Biochemist: The target is streptothricin hydrolase from Alphaproteobacteria: MKTALLVIDVQMALAHEDASGTERSCPEAEENIALLLEKFRSSGDTVVHVHHHGTEPDDPFHPDAEGSAVQPVAAPAPGEPVVVKTASSGFMGTALNDILQKAGIERVITCGATANHCVESTTRSAADLGYNPVYAADAVWTYGITGPDGTHHSANQIHSVSMATLEGELATVKKTQDILGM

The starting minibinder is: QSSRKYSKKFLEFLKDGNIAYMAQLLDEAGIDSEEIVEEAEEILEELIEGGDSEELEEEFLELMESVPEKLRRKFISNFRYILEPAEIYRANQ

Computed backbone of the complex, before any changes:
């Protein structure tokens, strides 16, 4: 099955968020993303990078901000396409579907940030478009959220719920080591 | 974050990614990247091998004086991202 790695929003805005001490899930995610990149590059398989650009001038993801820079761990290599999005899904308003179709891709591995937002949205879009999405359980991360009733939801709870809503019907949830063994 | 462990292989991966990113953005800006990238790589190699982080950051900031301000801030931010992993790695040896 022809497979692409989608590396989503691994940008310095989130590294800056981490440095500020914000509660986060999956501290091993970036190292696992590096392992996935190494595998896909060594086998000559397709890698596509999805970068988020914020539209408000004070958005840390704004293209002029330091935060828009890709994290060194996920720097694109020559020949690896980059798509730029302003929405949650990497497919919305981008060439991502065209790139994957031209490469004959049938399965996508989604990794990056955040587990319950851009990674989940992109995974759900891939399923709706007819791809076989694999959500890389330990190569994604997210942050804690306080809900509208004031209830705090930990980063680990949000991460776990995201995987639960995806598994089976929409995507296959796998750990990096199982993906490396495919 | 300070509880994380880093391997030398991972630090090398971060170095290579940093260098590739710099080369890409300099080339897109029409700036000859070869000399800047070679010097940056030497600084990052020494950082990984246990060189003085403060001294190496000063060398990197000096190198960045030859880079346009818009790119300079991004490159400095990415360089500083590697400092903490390198310090944690060395502390755990």
């Amino acid at each position: 099955m022809k497979t692409a790695l989608l590396v989503i929003d691994v940008q310095m805005a989130l590294a800056h968020e981490d440095a500020s001490g914000t509660e986060r899930s999956c501290p091993e995610a970036e190292e696992n993303i590096a392992l996935l990149l190494e595998k896909f590059r060594s086998s000559g398989d397709t890698v596509v990078h999805v970068h988020h650009h914020g539209t408000e001038p004070d958005d840390p993801f704004h293209p002029d901000a330091e935060g828009s820079a890709v994290q060194p761990v996920a720097a694109p290599a020559p020949g690896e396409p980059v798509v730029v999005k302003t929405a949650s899904s990497g497919f919305m308003g981008t060439a991502l579907n065209d790139i994957l179709q031209k490469a004959g891709i049938e399965r996508v591995i989604t990794c990056g940030a955040t587990a319950n937002h851009c990674v989940e949205s992109t995974t759900r879009s891939a399923a709706d478009l007819g791809y076989n999405p694999v959500y890389a359980a330990d190569a994604v991360w997210t942050y804690g959220i306080t809900g509208p009733d004031g209830t705090h939801h930990s980063a680990n709870q949000i991460h776990s719920v995201s995987m639960a809503t995806l598994e089976g019907e929409l995507a296959t949830v796998k750990k990096t080591q199982d993906i490396l063994g495919m | 974050q300070s509880s994380r462990k880093y391997s030398k292989k991972f630090l090398e991966f971060l170095k290579d990614g940093n260098i590739a990113y710099m080369a890409q953005l300099l080339d897109e800006a029409g700036i000859d990247s070869e000399e800047i990238v070679e010097e940056a790589e030497e600084i990052l190699e020494e950082l990984i091998e246990g060189g003085d982080s403060e001294e190496l950051e000063e060398e990197f900031l000096e190198l960045m004086e030859s880079v346009p301000e818009k790119l300079r801030r991004k490159f400095i931010s990415n360089f500083r991202y590697i400092l903490e992993p390198a310090e944690i790695y060395r502390a755990n040896q």

Structural biologist: All structures and binding outcomes here are computed, not measured.

Biochemist: The first trial is F13G. In the binder's first helix, F13 rests against target A34, L37 and V73. Does the edit strengthen the predicted hold?

Structural biologist: No, predicted binding gets weaker. G13 only grazes target P72. Glycine probably leaves that hydrophobic patch uncovered, and may loosen the helix.

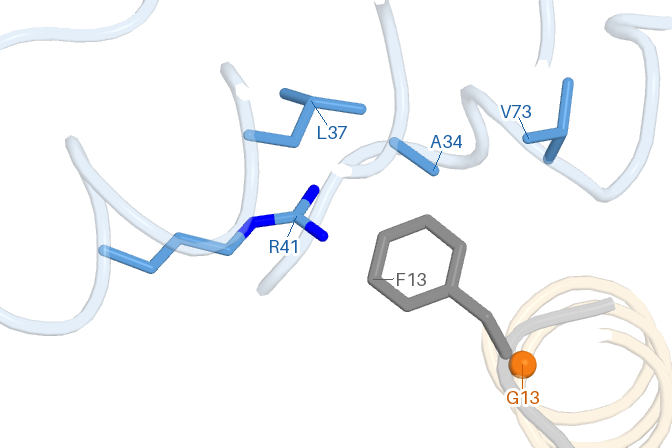
F13G near target A34, L37 and V73, with the old side chain gray, the new orange and target residues blue. In every panel, a dashed line is a polar contact in that particular model; only those that persist from model to model count as bonds in the text.

Biochemist: Next come R4N, Y21H, K74A and N78L. Loop residue R4 hydrogen-bonds to target P27's backbone, and Y21 touches target A69 and V70. In the fourth helix, K74 hydrogen-bonds to target S68 and P63's backbone, and N78 to target V70's backbone. Better or worse than the reference, our best design so far?

Structural biologist: Far worse, in the prediction, with no reliable pose. Losing hydrogen bonds at 74 and 78 could explain it, but no edit is isolated.

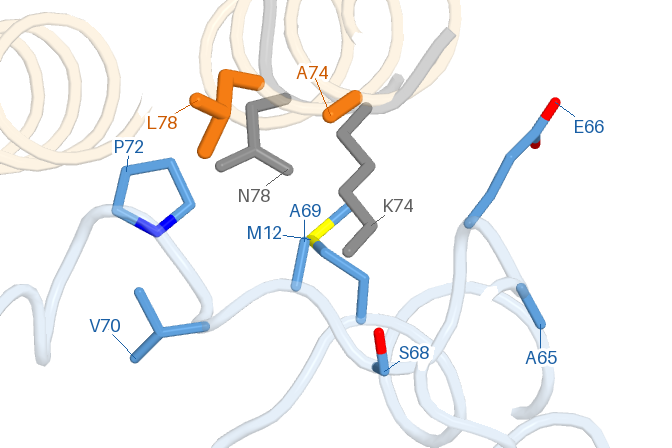
K74A and N78L, overlaid on the earlier pose, near target S68, A69 and V70.

Biochemist: Y81 lies against target M12, A15 and P72 and hydrogen-bonds to Q71. I need a binder at least as good as the reference. Does Y81M clear that bar?

Structural biologist: No, it is predicted to fall short, and its placement is uncertain. Methionine lacks both the broad ring and the hydroxyl, and either could matter.

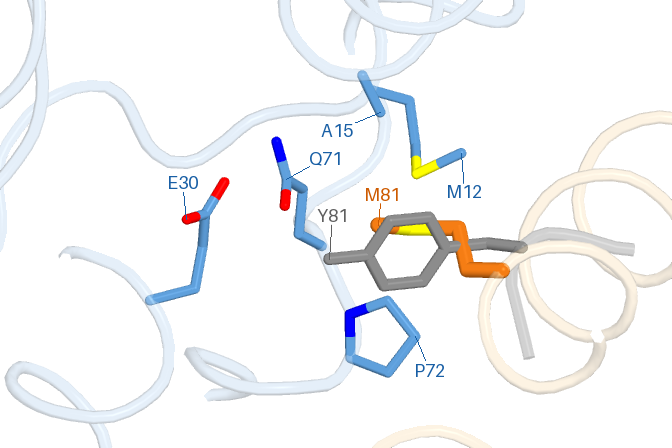
Y81M near target M12, A15, Q71 and P72.

Biochemist: Take R4Y, K9N, G17F and N78L. Besides the hydrogen bonds from R4 and N78, this affects K9's salt bridge to target E38 and G17, which skims target P72 and A75. Is the hold stronger?

Structural biologist: No, predicted binding is far weaker, with no dependable pose. N78L recurs, and leucine's side chain cannot hydrogen-bond, but the other edits may contribute.

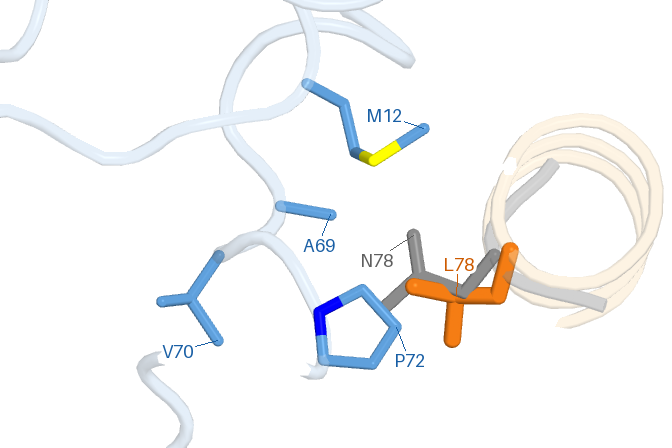
N78L near target M12, V70 and P72.

Biochemist: How do Q1S, F10L, L14Y and A20M compare with the reference? Q1 brushes target R24, F10 meets target E31, A34 and V73, L14 covers target P72 and V73, and A20 has no stable partner.

Structural biologist: They are predicted to be far worse, and the pose is unresolved. Tyrosine might crowd position 14, though that is only an inference.

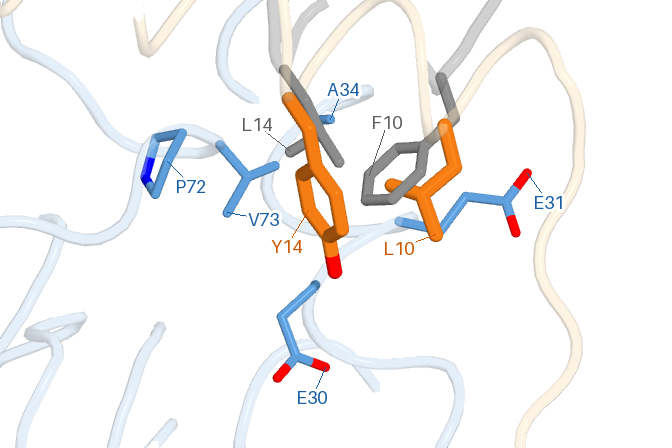
F10L and L14Y near target A34, P72 and V73.

Biochemist: N78 sits against target M12 and P72 while bonding to V70's backbone. Does N78Q clear the bar?

Structural biologist: Yes, and the prediction far surpasses it. Q78 keeps those contacts, and binder I82 now reaches target P72, although binder Y21 loses target A69. The extra methylene may let the amide bond comfortably while the helix settles better. This becomes the reference.

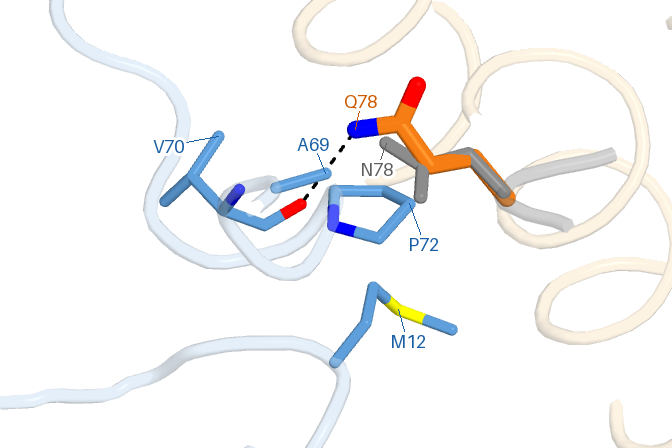
N78Q near target M12, V70 and P72.

Biochemist: Now F13I, N18L and S77D. F13 touches target A34, L37, E38 and V73, N18 touches target P72, and S77 hydrogen-bonds to target H16. Do they strengthen the hold?

Structural biologist: Yes, predicted binding strengthens, and all three carry forward. I13 retains only target V73, while L18 gives target P72 a nonpolar partner. D77 keeps the hydrogen bond and presses against target H16 and E66, despite sharing E66's charge. Binder Y21 regains target A69. Leucine on proline is a plausible gain, but the credit cannot be divided.

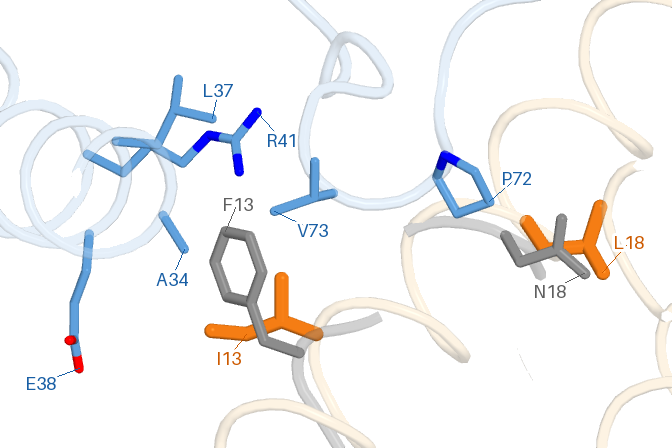
F13I and N18L near target A34, P72 and V73.

Biochemist: What about I13A, L14W, G17N and K70E? I13 and L14 share target V73, L14 and G17 border target P72, and K70 forms a salt bridge with target D64. Better or worse?

Structural biologist: Far worse than the reference, as modelled, without a trustworthy pose. Glutamate could repel target D64, and tryptophan may be too bulky.

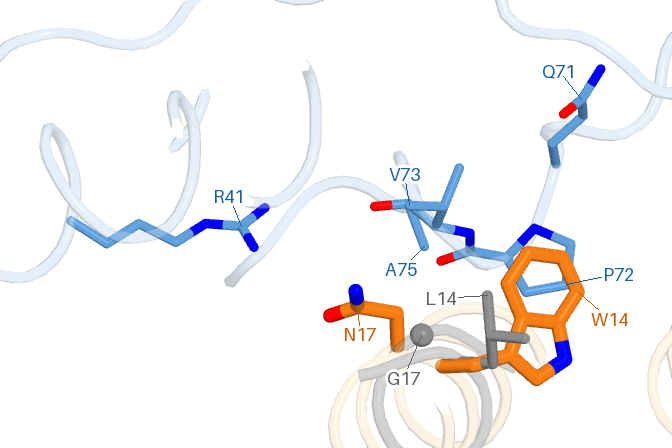
L14W and G17N, overlaid on the earlier pose, near target P72, V73 and A75.

Biochemist: Consider I13V, E28Q and D77Y. I13 touches target V73, E28 has no lasting contact, and D77 meets target H16 and E66. Does this clear the bar?

Structural biologist: Yes, it is predicted to match the reference, which stays. V13 keeps target V73, and Q28 remains free. Y77 trades the bond to target H16 for one to M12's backbone and lies against M12 and E66, so this site seems to accept different solutions.

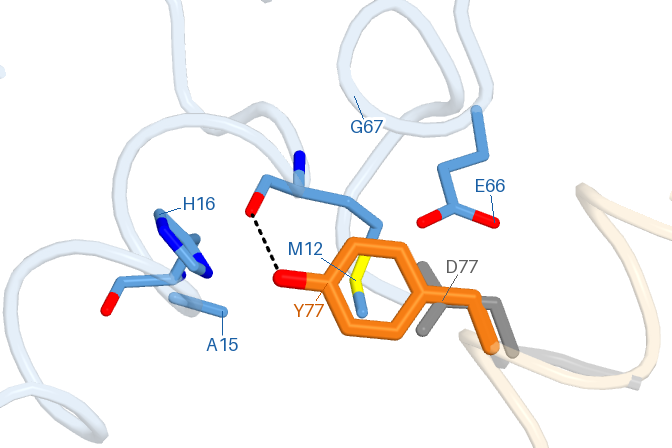
D77Y near target M12, H16 and E66.

Biochemist: Next are Q1N, F10M, A20Q and L83A. Q1 and L83 have no consistent partners, F10 meets target E31, A34 and V73, and A20 grazes target P76. Is the hold stronger?

Structural biologist: Yes, binding is predicted to strengthen, making this the reference. M10 keeps target E31 and V73, and Q20 reaches target P78. N1 brushes target D18 and A19, A83 stays clear, and binder R4 gains a salt bridge to target D18. The longer reach at 20 may help, though no edit is tested alone.

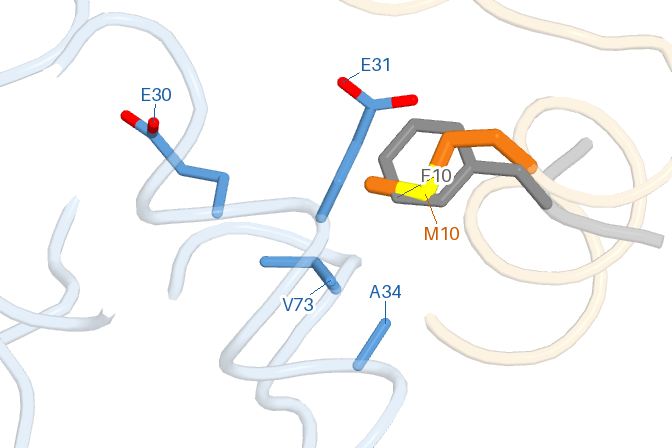
F10M near target E31, A34 and V73.

Biochemist: R4 now pairs with target D18 and E30, close to the like-charged R24. Would R4E bind better or worse?

Structural biologist: Neither; the prediction is about the same, so R4 stays. E4 has no persistent contact. Salt bridges from this loop apparently add little, perhaps because target R24 offsets them.

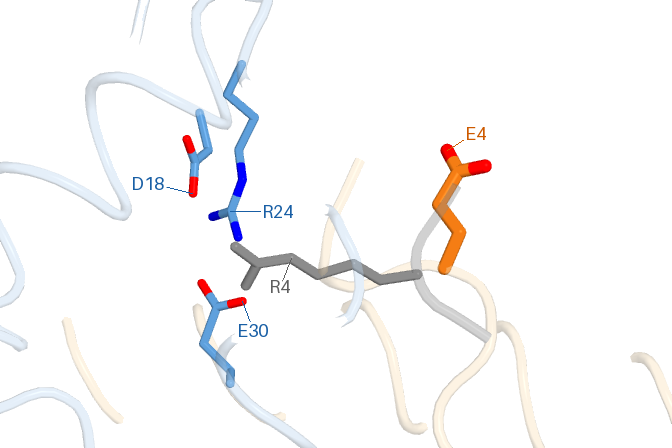
R4E near target D18, R24 and E30.

Biochemist: Do K5N, Q24N, R80E and E84S clear the bar? Only Q24 touches the target, lightly, at P76.

Structural biologist: Yes, they match the reference computationally, without replacing it. N24 hydrogen-bonds to target P76's backbone, and the others stay unengaged. An exposed bond may gain little over bonding to water.

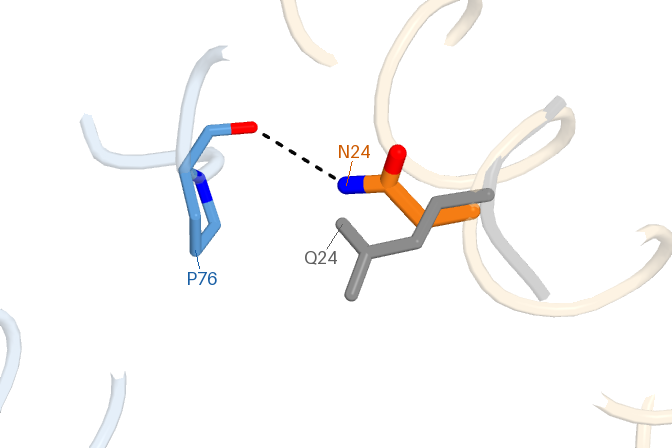
Q24N near target P76.

Biochemist: Then N1D, I13L, Q24N and K70Q. N1 skims target D18 and A19, I13 meets target V73, Q24 grazes target P76, and K70 pairs with target D64. Do they strengthen the hold?

Structural biologist: No, predicted binding stays roughly where it was, and the reference stands. D1 loses contact, L13 just brushes target A34 and P72, and N24 again bonds to target P76. Q70 hydrogen-bonds to target D64, suggesting a neutral donor can replace the charge.

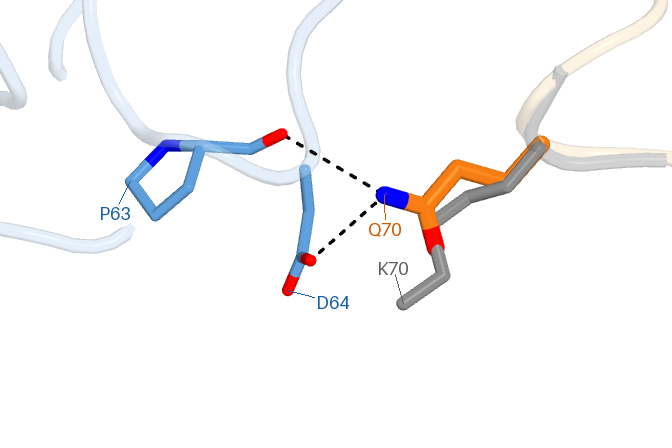
K70Q near target P63 and D64.

Biochemist: Would M10E, I13M and G17F do better or worse? M10 touches target E31 and V73, I13 shares V73, and G17 skims target P72 and A75.

Structural biologist: Far worse, by prediction, with no credible pose. Glutamate beside target E31 could be repelled, and phenylalanine may not fit where glycine sits.

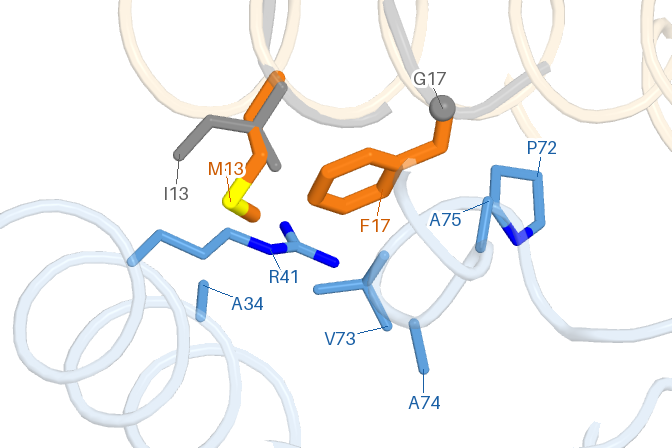
I13M and G17F, overlaid on the earlier pose, near target P72, V73 and A75.

Biochemist: Do Y21F, K74E and Y81F clear the bar? Y21 covers target A69 and V70, K74 bonds to target P63 and S68, and Y81 to target Q71.

Structural biologist: No, they are predicted to fall far short, and the pose is uncertain. Glutamate cannot replace lysine as a hydrogen-bond donor, and both tyrosines lose their hydroxyls. Any of these could be responsible.

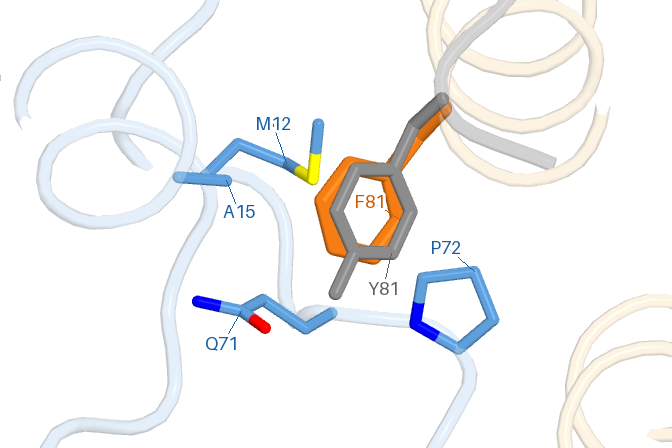
Y81F near target M12, Q71 and P72.

Biochemist: Which design is best overall?

Structural biologist: The one carrying Q1N, F10M, F13I, N18L, A20Q, S77D, N78Q and L83A. It has a confidently modelled interface and far better predicted binding than the start.

Its sequence is: NSSRKYSKKMLEILKDGLIQYMAQLLDEAGIDSEEIVEEAEEILEELIEGGDSEELEEEFLELMESVPEKLRRKFIDQFRYIAEPAEIYRANQ

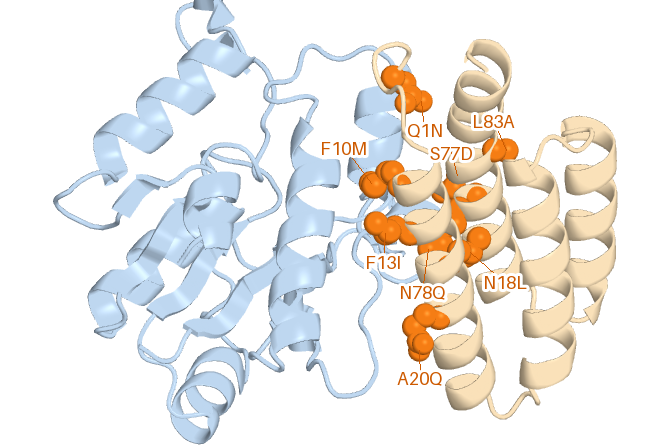
The final complex, with the target pale blue, the binder pale orange and changed side chains as orange spheres.

Biochemist: What does this target want from a binder?

Structural biologist: The predictions favor nonpolar side chains at binder positions 10, 13, 14, 18 and 82, covering target P72 and V73, with Y21 on target A69 and V70. Single edits support glutamine at 78, bonding to target V70's backbone, and tyrosine at 81, against target M12 and A15. Hydrogen-bond donors at 70 and 74 suit the target's P63 to S68 stretch, while 4, 24 and 77 appear tolerant.

The predictions disfavor glycine at 13 and methionine at 81. Less certainly, since these edits come only in groups, they argue against bulk at 14 or 17, leucine at 78, and acids at 10, 70 or 74.